# Reading a nanobody interface on phospholipid scramblase, mutation by mutation

The target is phospholipid scramblase from Xenopus; the binder is a nanobody. Residues are numbered sequentially along each chain shown.

Target sequence: MPHGEQDPPQPIQTQPQWQSTSGTSHQDQYSRPFPVVPPGLESLVEVNEVLFRKKVFQTPDGQTLYSVQKDSECCGNPLILKLIDPHEQVVLHSHLFSESGCCKSYTELQVEAPQGDPIGFVMYQDSSRGLKFSISDEQREPIFTSQVKSHSFLKKPIEICSVQGTHPVGQISKIKGKPSKIFIQFPKDMEVKMKAVILATYLYMQYCVDKINSEQNSSTSNGGDWGGGGDLGDAGGWCDGGDGGACGGGGDGGACGGGDGGGE

Starting nanobody, the first template: EVKLVESGGGLVQPGGSLRLSCAASGSKYIIYRMGWYRQTPGKQRDLVADITYRGKTNYGDSVKGRFTISRDNTKNTVYLQMNSLKPEDTAVYYCYGVDQLVNEYWGQGTQVTVSS

Folding the sequences together gives this model.
């Protein structure tokens, strides 16, 4: 008797945020003496909403927060996503990681701030109802889930839900216009590192949708409601690279061996 | 697909002990949360205990202090040590797991009967 991926709804405003104990041991009262803010992410402290357009995250009033750089390595990692601040410093680095072994095989986006210091992990699986994403903290404990239900990326808003309930606590949506913008609303009272993981999650969602759409059909989607993320002037998405493989159709899961993006 | 296989159920006298085991196989992902629910005829399944990958435990009120849950992450196995068993503990015990993608899995159940 399988229960679905969602539990009964609960009126949860936010899931309790686990703060990593990096820097201080076991200070666990309701208020911590100091929030943990990765270097370069200080601009997110008071930010509850961001806009995204033309590879740039901005505040709602138009101030640039970060630009996005997407790379792929021919003989290495199929997807590297970086956030770069206005002083040209890389403040967030993310890359695909795959594990294969006798009993485990998975692919995940590892989100680091700074590079080498994991702050969260994003995984997804393909299901009959779309792509289900799981957003985890640095201890790999799932904190949020989200589901992309349309091949036309962001035809409907994408809800961010806590794992404790089914009510949305955050949202990713498209604001129509010329050009369109993406609007990301963070869960309330969220730790800065998890805001950054959500930014990376959005980029990864776009990547996954674009990859699936390009692999299925150049003209129209087949059999499913998987639209391409139209957004920034047609195919301008970061996720239309042919090299990333973690987002393939069919069974989700880690590809075995190197170059694993193609295994999906 | 993921399978959860329970063992260790059976018949025991009041005041006795049993140890349940549940092994998960076939998972591509870490089974973040594992535990046990129980069900008596005509009732909903009730939480007995669960434990996260990091070792955080949660117990139902009626078993707190008598039951101990533990897990071996290298074997994807959860254990329930049940001490001081009472007739009210008679039920089918179901293993339960949730992976990192928050997919839920259930075992087929094992009968525990506490009777003189």
């Amino acid at each position: 008797m399988p229960h679905g991926e969602q539990d009964p709804p609960q009126p949860i405003q936010t899931q309790p945020q686990w703060q990593s104990t990096s820097g201080t041991s076991h200070q666990d009262q309701y208020s911590r003496p100091f929030p943990v803010v990765p270097p370069g992410l200080e601009s997110l402290v008071e930010v509850n909403e961001v806009l995204f357009r033309k590879k740039v995250f901005q505040t709602p009033d138009g101030q640039t927060l970060y630009s996005v750089q997407k790379d792929s390595e021919c003989c290495g990692n199929p997807l590297i996503l970086k956030l770069i601040d206005p002083h040209e410093q890389v403040v967030l680095h993310s890359h695909l990681f795959s594990e294969s072994g006798c009993c485990k095989s998975y692919t995940e986006l590892q989100v680091e701030a700074p590079q080498g210091d994991p702050i969260g992990f994003v995984m997804y699986q393909d299901s009959s109802r779309g792509l289900k994403f799981s957003i985890s903290d640095e201890q790999r404990e799932p904190i949020f889930t989200s589901q992309v239900k349309s091949h036309s990326f962001l035809k409907k808003p994408i809800e961010i839900c806590s794992v404790q309930g089914t009510h949305p606590v955050g949202q990713i949506s498209k604001i129509k216009g010329k050009p369109s913008k993406i609007f990301i609303q963070f869960p309330k009272d969220m730790e800065v590192k998890m805001k950054a993981v959500i930014l990376a999650t959005y980029l990864y969602m776009q990547y996954c949708v674009d990859k699936i759409n390009s692999e299925q059909n150049s003209s129209t989607s087949n059999g499913g409601d998987w639209g391409g993320g139209g957004d920034l002037g047609d195919a301008g998405g970061w996720c239309d690279g042919g090299d990333g493989g973690a987002c393939g159709g069919g069974g989700d899961g880690g590809a075995c061996g190197g170059g694993d993006g193609g295994g999906e | 697909e993921v399978k959860l296989v329970e063992s260790g159920g059976g018949l025991v006298q009041p005041g006795g002990s049993l140890r349940l085991s549940c092994a998960a196989s076939g998972s591509k992902y870490i089974i973040y949360r594992m535990g046990w629910y129980r069900q008596t005829p005509g009732k909903q399944r009730d939480l007995v205990a669960d434990i996260t990958y990091r070792g955080k435990t949660n117990y139902g009120d009626s078993v707190k202090g008598r039951f101990t849950i533990s897990r071996d992450n290298t074997k994807n196995t959860v254990y329930l040590q049940m001490n001081s068993l009472k007739p009210e503990d008679t039920a089918v015990y179901y293993c339960y797991g949730v992976d990192q993608l928050v997919n839920e899995y259930w075992g087929q159940g094992t009968q525990v009967t506490v009777s003189s």

Every structure and every effect on binding described here is a computed estimate, reasonable but not measured in a laboratory.

## Trial 1: Y53P and R54G

What happens when two neighbors in CDR2 shrink together, Tyr53 to proline and Arg54 to glycine? The double mutant is expected to be a much weaker binder, so the template stays as it is. In the template, Arg54 packs against the target's Gln139, while Tyr53 only grazes the target's Lys104. With both changed, the model finds no reliable placement for the nanobody. Glycine has no side chain to cover Gln139, which may contribute, but the trial cannot separate the two mutations.

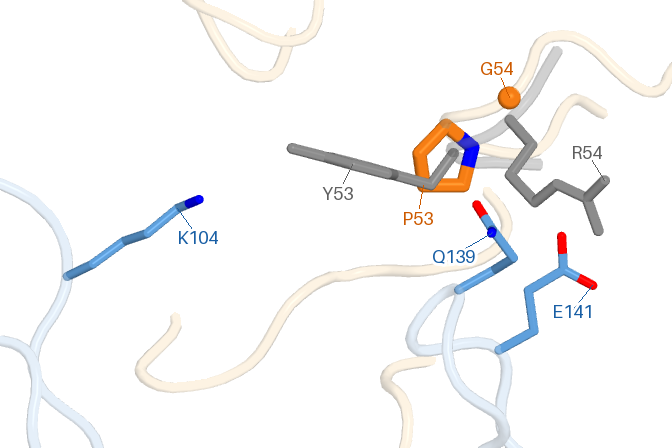
Y53P and R54G laid onto the earlier design's pose, near target residues Lys104, Gln139 and Glu141; old side chains are gray, new ones orange and the target's residues blue. The close-ups each come from a single predicted structure, whose polar contacts are dashed; the text goes by what most predictions agree on, which may be fewer bonds.

## Trial 2: Y29N, L101R and N103I

Can CDR1 take asparagine for Tyr29 while CDR3 takes arginine for Leu101 and isoleucine for Asn103? The prediction is a much weaker binder, and none of the three is kept. Before the change, Tyr29 packs on the target's Tyr106 and Met123. Leu101 packs on Met123, Tyr124, Gln125 and Ser134, and its backbone hydrogen-bonds to Lys132. Asn103 hydrogen-bonds to Gln125 and Lys132. Afterwards no dependable pose remains. One plausible factor is charge: arginine at 101 would put a positive group near the target's Lys132.

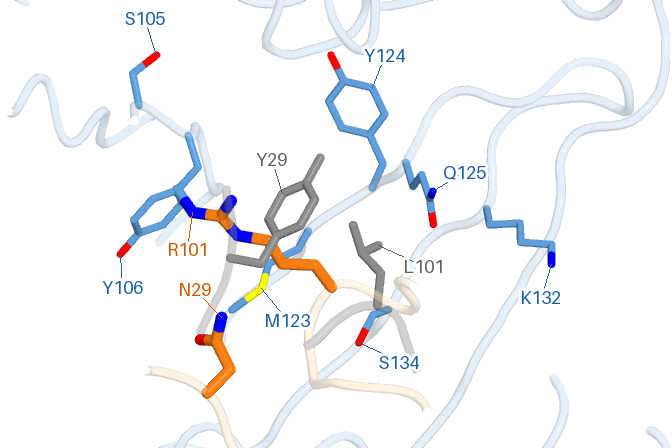
Y29N and L101R near target residues Ser105, Tyr106, Met123, Tyr124, Gln125, Lys132 and Ser134.

## Trial 3: R54T and L101M

Suppose Arg54 in CDR2 becomes threonine and Leu101 in CDR3 becomes methionine: does the pair help or hurt? It is expected to be a stronger binder, and both mutations enter the template. Thr54 still packs on the target's Gln139. Met101 keeps leucine's contacts, including the backbone hydrogen bond to Lys132, and adds packing on Lys132 and Phe133. The binder's Ile30 also gains packing on Arg140, though Asn103 loses its hydrogen bond to Lys132. Methionine's longer, flexible, greasy side chain probably suits this surface, but the credit is shared with R54T.

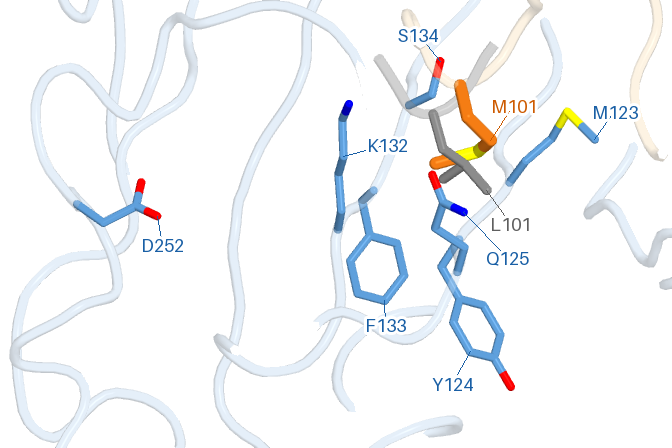
L101M near target residues Met123, Tyr124, Gln125, Lys132, Phe133, Ser134 and Asp252.

## Trial 4: S27G

How much does the side chain of Ser27, in CDR1, matter if glycine replaces it? Hardly at all: the variant is expected to bind about equally well, and the template keeps its serine. Both residues lie at the fringe, lightly touching the target's Cys103 and Lys104. The pose moves somewhat, but there was little contact here to lose.

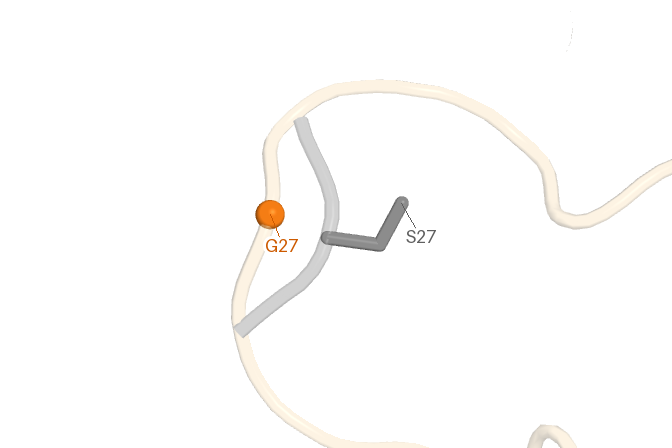
S27G, with the old binder laid onto the new pose; no target residue is close enough to be drawn.

## Trial 5: T54N, T57L and Q100R

What should we expect when CDR2 takes asparagine at 54 and leucine at 57, while CDR3 swaps Gln100 for arginine? The trio is predicted to be a stronger binder, and all three mutations are carried forward. Thr54 packed on the target's Gln139; Asn54 instead hydrogen-bonds to that residue's backbone. Position 57 has no lasting contact before or after. Gln100 packed on Met123 and Arg140, and Arg100 keeps that packing while adding a salt bridge with Glu108 and hydrogen bonds to Tyr106 and the backbone of Arg140. The new charge pairing with Glu108 likely outweighs the nearness of Arg140, which is also positive, although no single mutation is isolated.

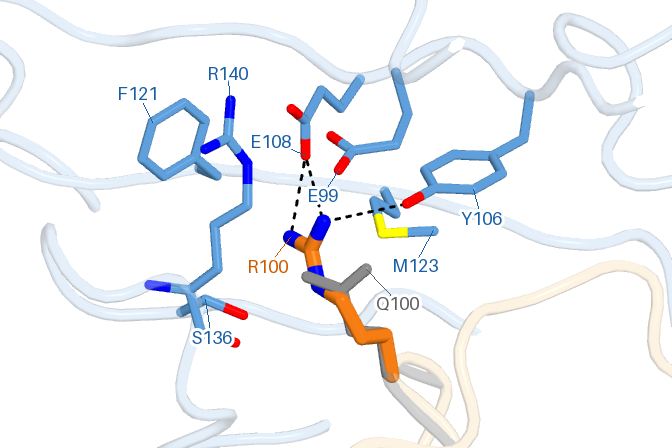
Q100R, with the old binder laid onto the new pose, near target residues Glu99, Tyr106, Glu108, Phe121, Met123, Ser136 and Arg140.

## Trial 6: Y32L, D50N and R100K

Is lysine as good as arginine at 100, if Tyr32 in CDR1 also becomes leucine and Asp50 in CDR2 becomes asparagine? Together they are expected to make a much weaker binder, and the template is unchanged. Lys100 loses the salt bridge with the target's Glu108 and the hydrogen bond to Arg140's backbone, yet still sits close to Arg140's like charge. Leu32 keeps packing on Pro142 but gives up tyrosine's hydrogen bond to Glu141. Position 50 has no steady contact either way. Lysine may be a poorer fit because its single amine makes fewer polar contacts than arginine's broader group.

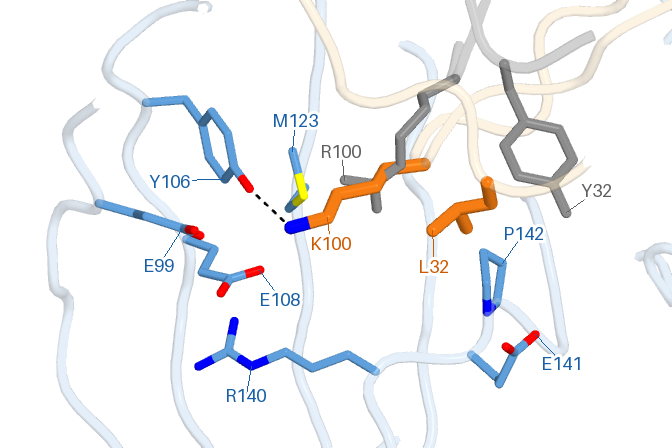
Y32L and R100K near target residues Glu99, Tyr106, Glu108, Met123, Arg140, Glu141 and Pro142.

## Trial 7: D50E

Asp50 in CDR2 can be lengthened to glutamate without changing its charge; does the extra length count? The predicted binding is about the same, so aspartate stays. Neither residue holds a steady contact with the target. The pose shifts, and the binder's Arg33 loses a salt bridge with the target's Glu141. Since the prediction barely moves, that salt bridge is probably not a mainstay.

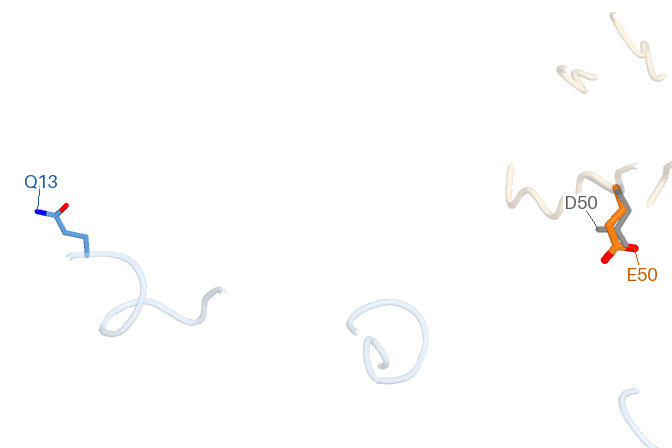
D50E near target residue Gln13.

## Trial 8: Y53T

What does CDR2 gain or lose when the bulky, aromatic Tyr53 becomes the small threonine? This mutation, tested alone, is expected to give a stronger binder, and Thr53 joins the template. Neither side chain holds the target directly; the differences lie around it. Asn54 gains a hydrogen bond to the target's Glu141, and Lys56 now hydrogen-bonds to Gln139 and packs on Glu141, while Arg33 loses its salt bridge with Glu141. Perhaps the smaller residue lets the loop settle closer.

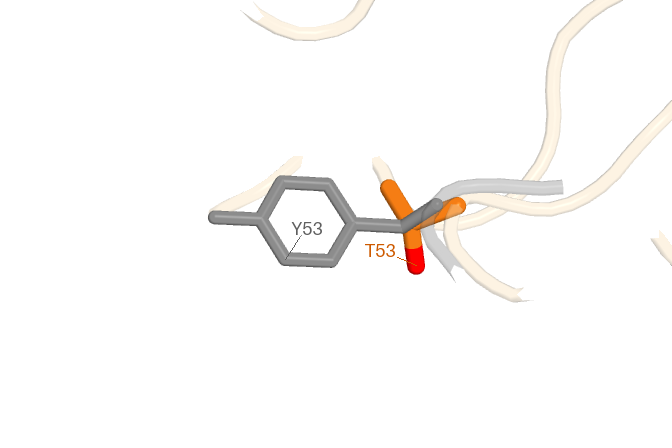
Y53T; no target residue is close enough to be drawn.

## Trial 9: K28L and K56Y

Could two lysines give way to less charged residues, leucine at 28 in CDR1 and tyrosine at 56 in CDR2? The pair is predicted to be a weaker binder, and both lysines remain. At 28 little changes, with only light contact near the target's Ser105 and Lys104. At 56, lysine's hydrogen bond to Gln139 and its packing and salt bridge with Glu141 all vanish, and Asn54 loses its hydrogen bond to Glu141. Losing a positive charge opposite Glu141 is a likely reason.

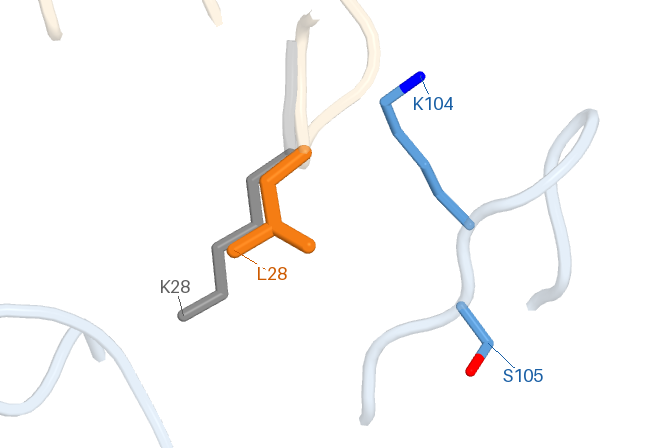
K28L, with the old binder laid onto the new pose, near target residues Lys104 and Ser105.

## Trial 10: V102Q

Will Val102, in CDR3, tolerate the longer, polar glutamine? Alone, this mutation is expected to make a much weaker binder, so valine stays. Val102 packs on the target's Pro142, Thr145 and Val163, with a backbone hydrogen bond to Lys132; Gln102 keeps only the packing on Val163. Lys56 also loses its contacts with Gln139 and Glu141. Arg100 gains a hydrogen bond to Ser136 and packing on Pro142, evidently not enough to compensate. A polar side chain probably suits this largely greasy spot poorly.

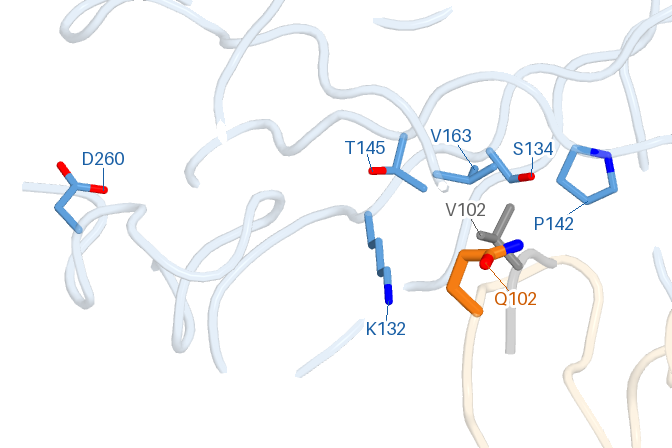
V102Q near target residues Lys132, Ser134, Pro142, Thr145, Val163 and Asp260.

## Trial 11: Y29L, K56L and N58R

What if leucine replaces both Tyr29 in CDR1 and Lys56 in CDR2, with arginine for Asn58 nearby? The result is expected to be a weaker binder, and the template holds. Tyr29's packing on the target's Met123 fades to light touches, and Leu56 merely brushes Glu141 where lysine formed a salt bridge. Residue 58 makes no steady contact in either version. A new backbone hydrogen bond between Lys28 and Ser105 does not rescue the variant. Again, the lost charge at 56 is a reasonable suspect, not a proven one.

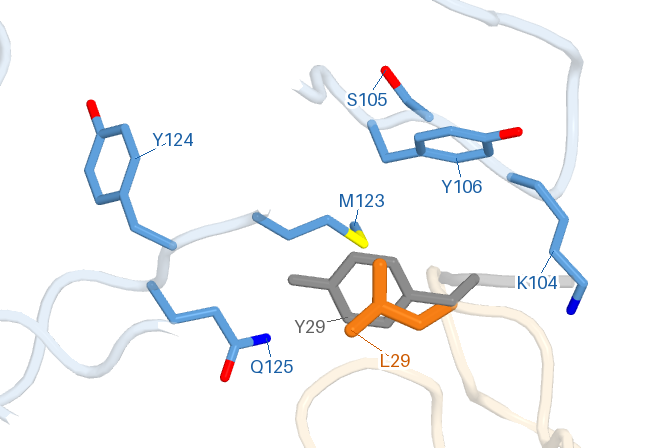
Y29L near target residues Lys104, Ser105, Tyr106, Met123, Tyr124 and Gln125.

## Trial 12: K28Y, Y29W and Y105Q

Would more aromatic surface in CDR1, tyrosine at 28 and tryptophan at 29, pay off alongside glutamine for Tyr105 in CDR3? The model expects a weaker binder, and no mutation is retained. Tyr28 does gain packing on the target's Cys103 and Ser105, and Trp29 still packs on Met123. Position 105 has no steady contact throughout. Elsewhere, Lys56 loses its hydrogen bond to Gln139 and Arg100 loses the one to Arg140's backbone. The added bulk may have shifted the pose at their expense.

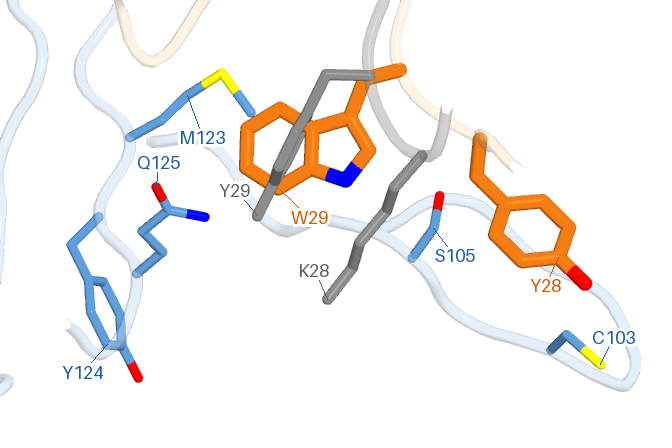
K28Y and Y29W near target residues Cys103, Ser105, Met123, Tyr124 and Gln125.

## Trial 13: N54D and D99F

Asparagine and aspartate are nearly the same size, so does it matter if Asn54 in CDR2 becomes aspartate while Asp99 in CDR3 becomes phenylalanine? The double mutant is predicted to be a much weaker binder, and the template is untouched. Asn54 hydrogen-bonds to the target's Glu141 and to the backbone of Gln139; Asp99 only skims Pro142. With both changed, no trustworthy pose emerges. A negative charge at 54 would probably be repelled by Glu141, though D99F may share the blame.

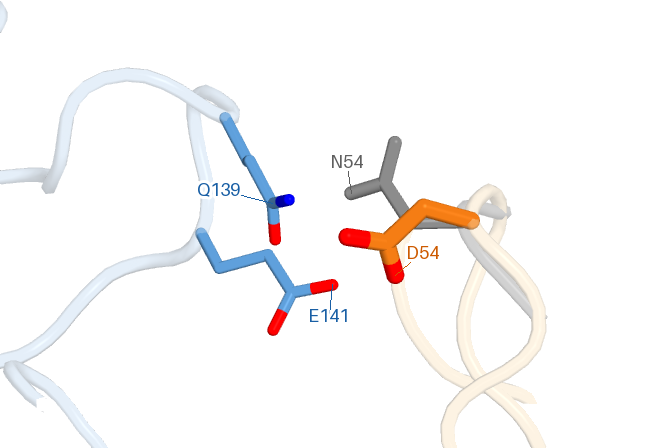
N54D laid onto the earlier design's pose, near target residues Gln139 and Glu141.

## Trial 14: T52N and M101T

How does the interface respond when Thr52 in CDR2 becomes asparagine and Met101 in CDR3 becomes threonine? Binding is expected to be much weaker, so both originals stay. Thr52 hydrogen-bonds to the target's Glu141, while Met101 packs across Met123, Tyr124, Gln125, Lys132, Phe133 and Ser134. The variant yields no convincing pose. Threonine is shorter and more polar than methionine, so it likely covers less of that surface.

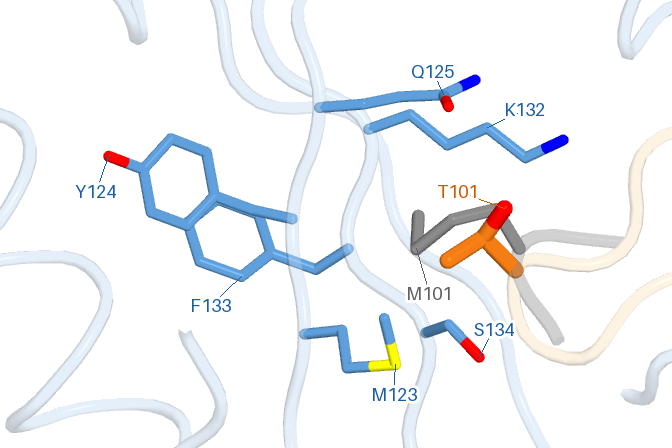
M101T laid onto the earlier design's pose, near target residues Met123, Tyr124, Gln125, Lys132, Phe133 and Ser134.

## Trial 15: N58M, D99L and M101P

And if CDR2 takes methionine at 58 while CDR3 takes leucine at 99 and proline at 101? This too is predicted to be a much weaker binder, and nothing is carried forward. Asn58 had no steady contact and Asp99 only a faint one with the target's Pro142, so Met101, with its broad packing and backbone hydrogen bond to Lys132, had the most to lose. No reliable placement survives. Proline is compact and rigid, which may suit this position badly, but the three mutations are not separated.

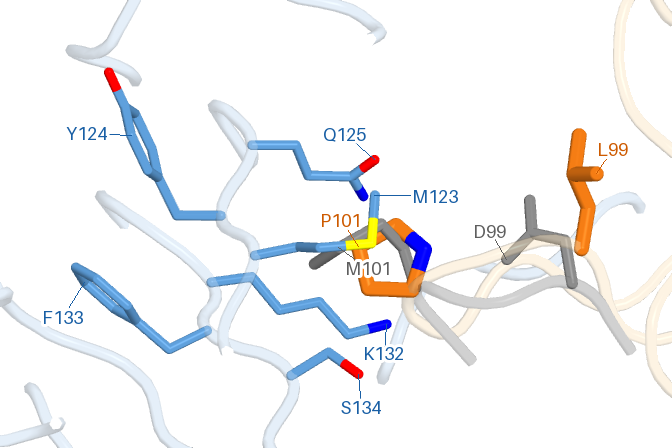
D99L and M101P laid onto the earlier design's pose, near target residues Met123, Tyr124, Gln125, Lys132, Phe133 and Ser134.

## The final design

The best design is the template left by Y53T. It carries Y53T, R54N, T57L, Q100R and L101M, and is expected to be a much stronger binder than the starting nanobody.

Final sequence: EVKLVESGGGLVQPGGSLRLSCAASGSKYIIYRMGWYRQTPGKQRDLVADITTNGKLNYGDSVKGRFTISRDNTKNTVYLQMNSLKPEDTAVYYCYGVDRMVNEYWGQGTQVTVSS

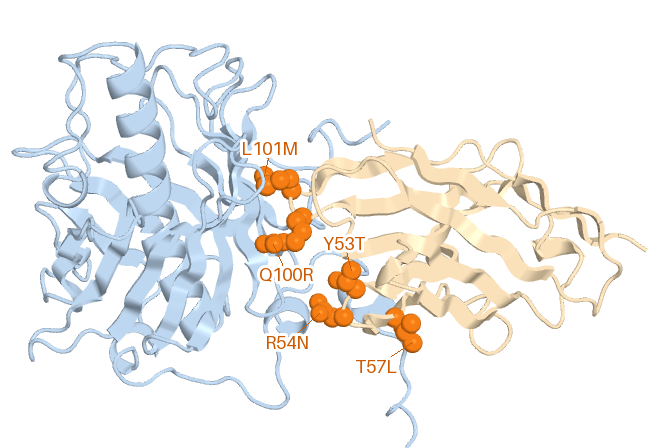
The whole final complex, with the target pale blue, the binder pale orange and the side chains that differ from the start shown as orange spheres.

## What this target wants from a binder

The predictions favor a CDR3 that is greasy at 101 and 102 and positively charged at 100. Valine at 102 has the clearest support, because V102Q weakens the predicted binding on its own. At 101, methionine looks best and leucine serviceable; arginine, threonine and proline all appear in much weaker variants, though always with other mutations. At 100, arginine can pair with the target's Glu108, and lysine looks like a poor substitute, with the same caveat. Asn103 adds a hydrogen bond to Gln125.

In CDR2, the predictions favor side chains that answer the target's Gln139 and Glu141: a neutral hydrogen-bonding asparagine at 54 and a positive lysine at 56. Tyrosine or leucine at 56 accompanies weaker predictions, and aspartate at 54 a much weaker one, but never in isolation. A small threonine at 53 is favored over tyrosine, and that mutation was tested alone.

In CDR1, Tyr29 and Tyr32 are worth keeping for their contacts with Met123 and with Glu141 and Pro142, although their replacements were only tried in company. Positions 27 and 50 tolerate the single mutations tried there, S27G and D50E, with little predicted effect.

The main things to avoid are polar or charged side chains in the greasy part of CDR3, negative charge facing Glu141, and the loss of Lys56's positive charge.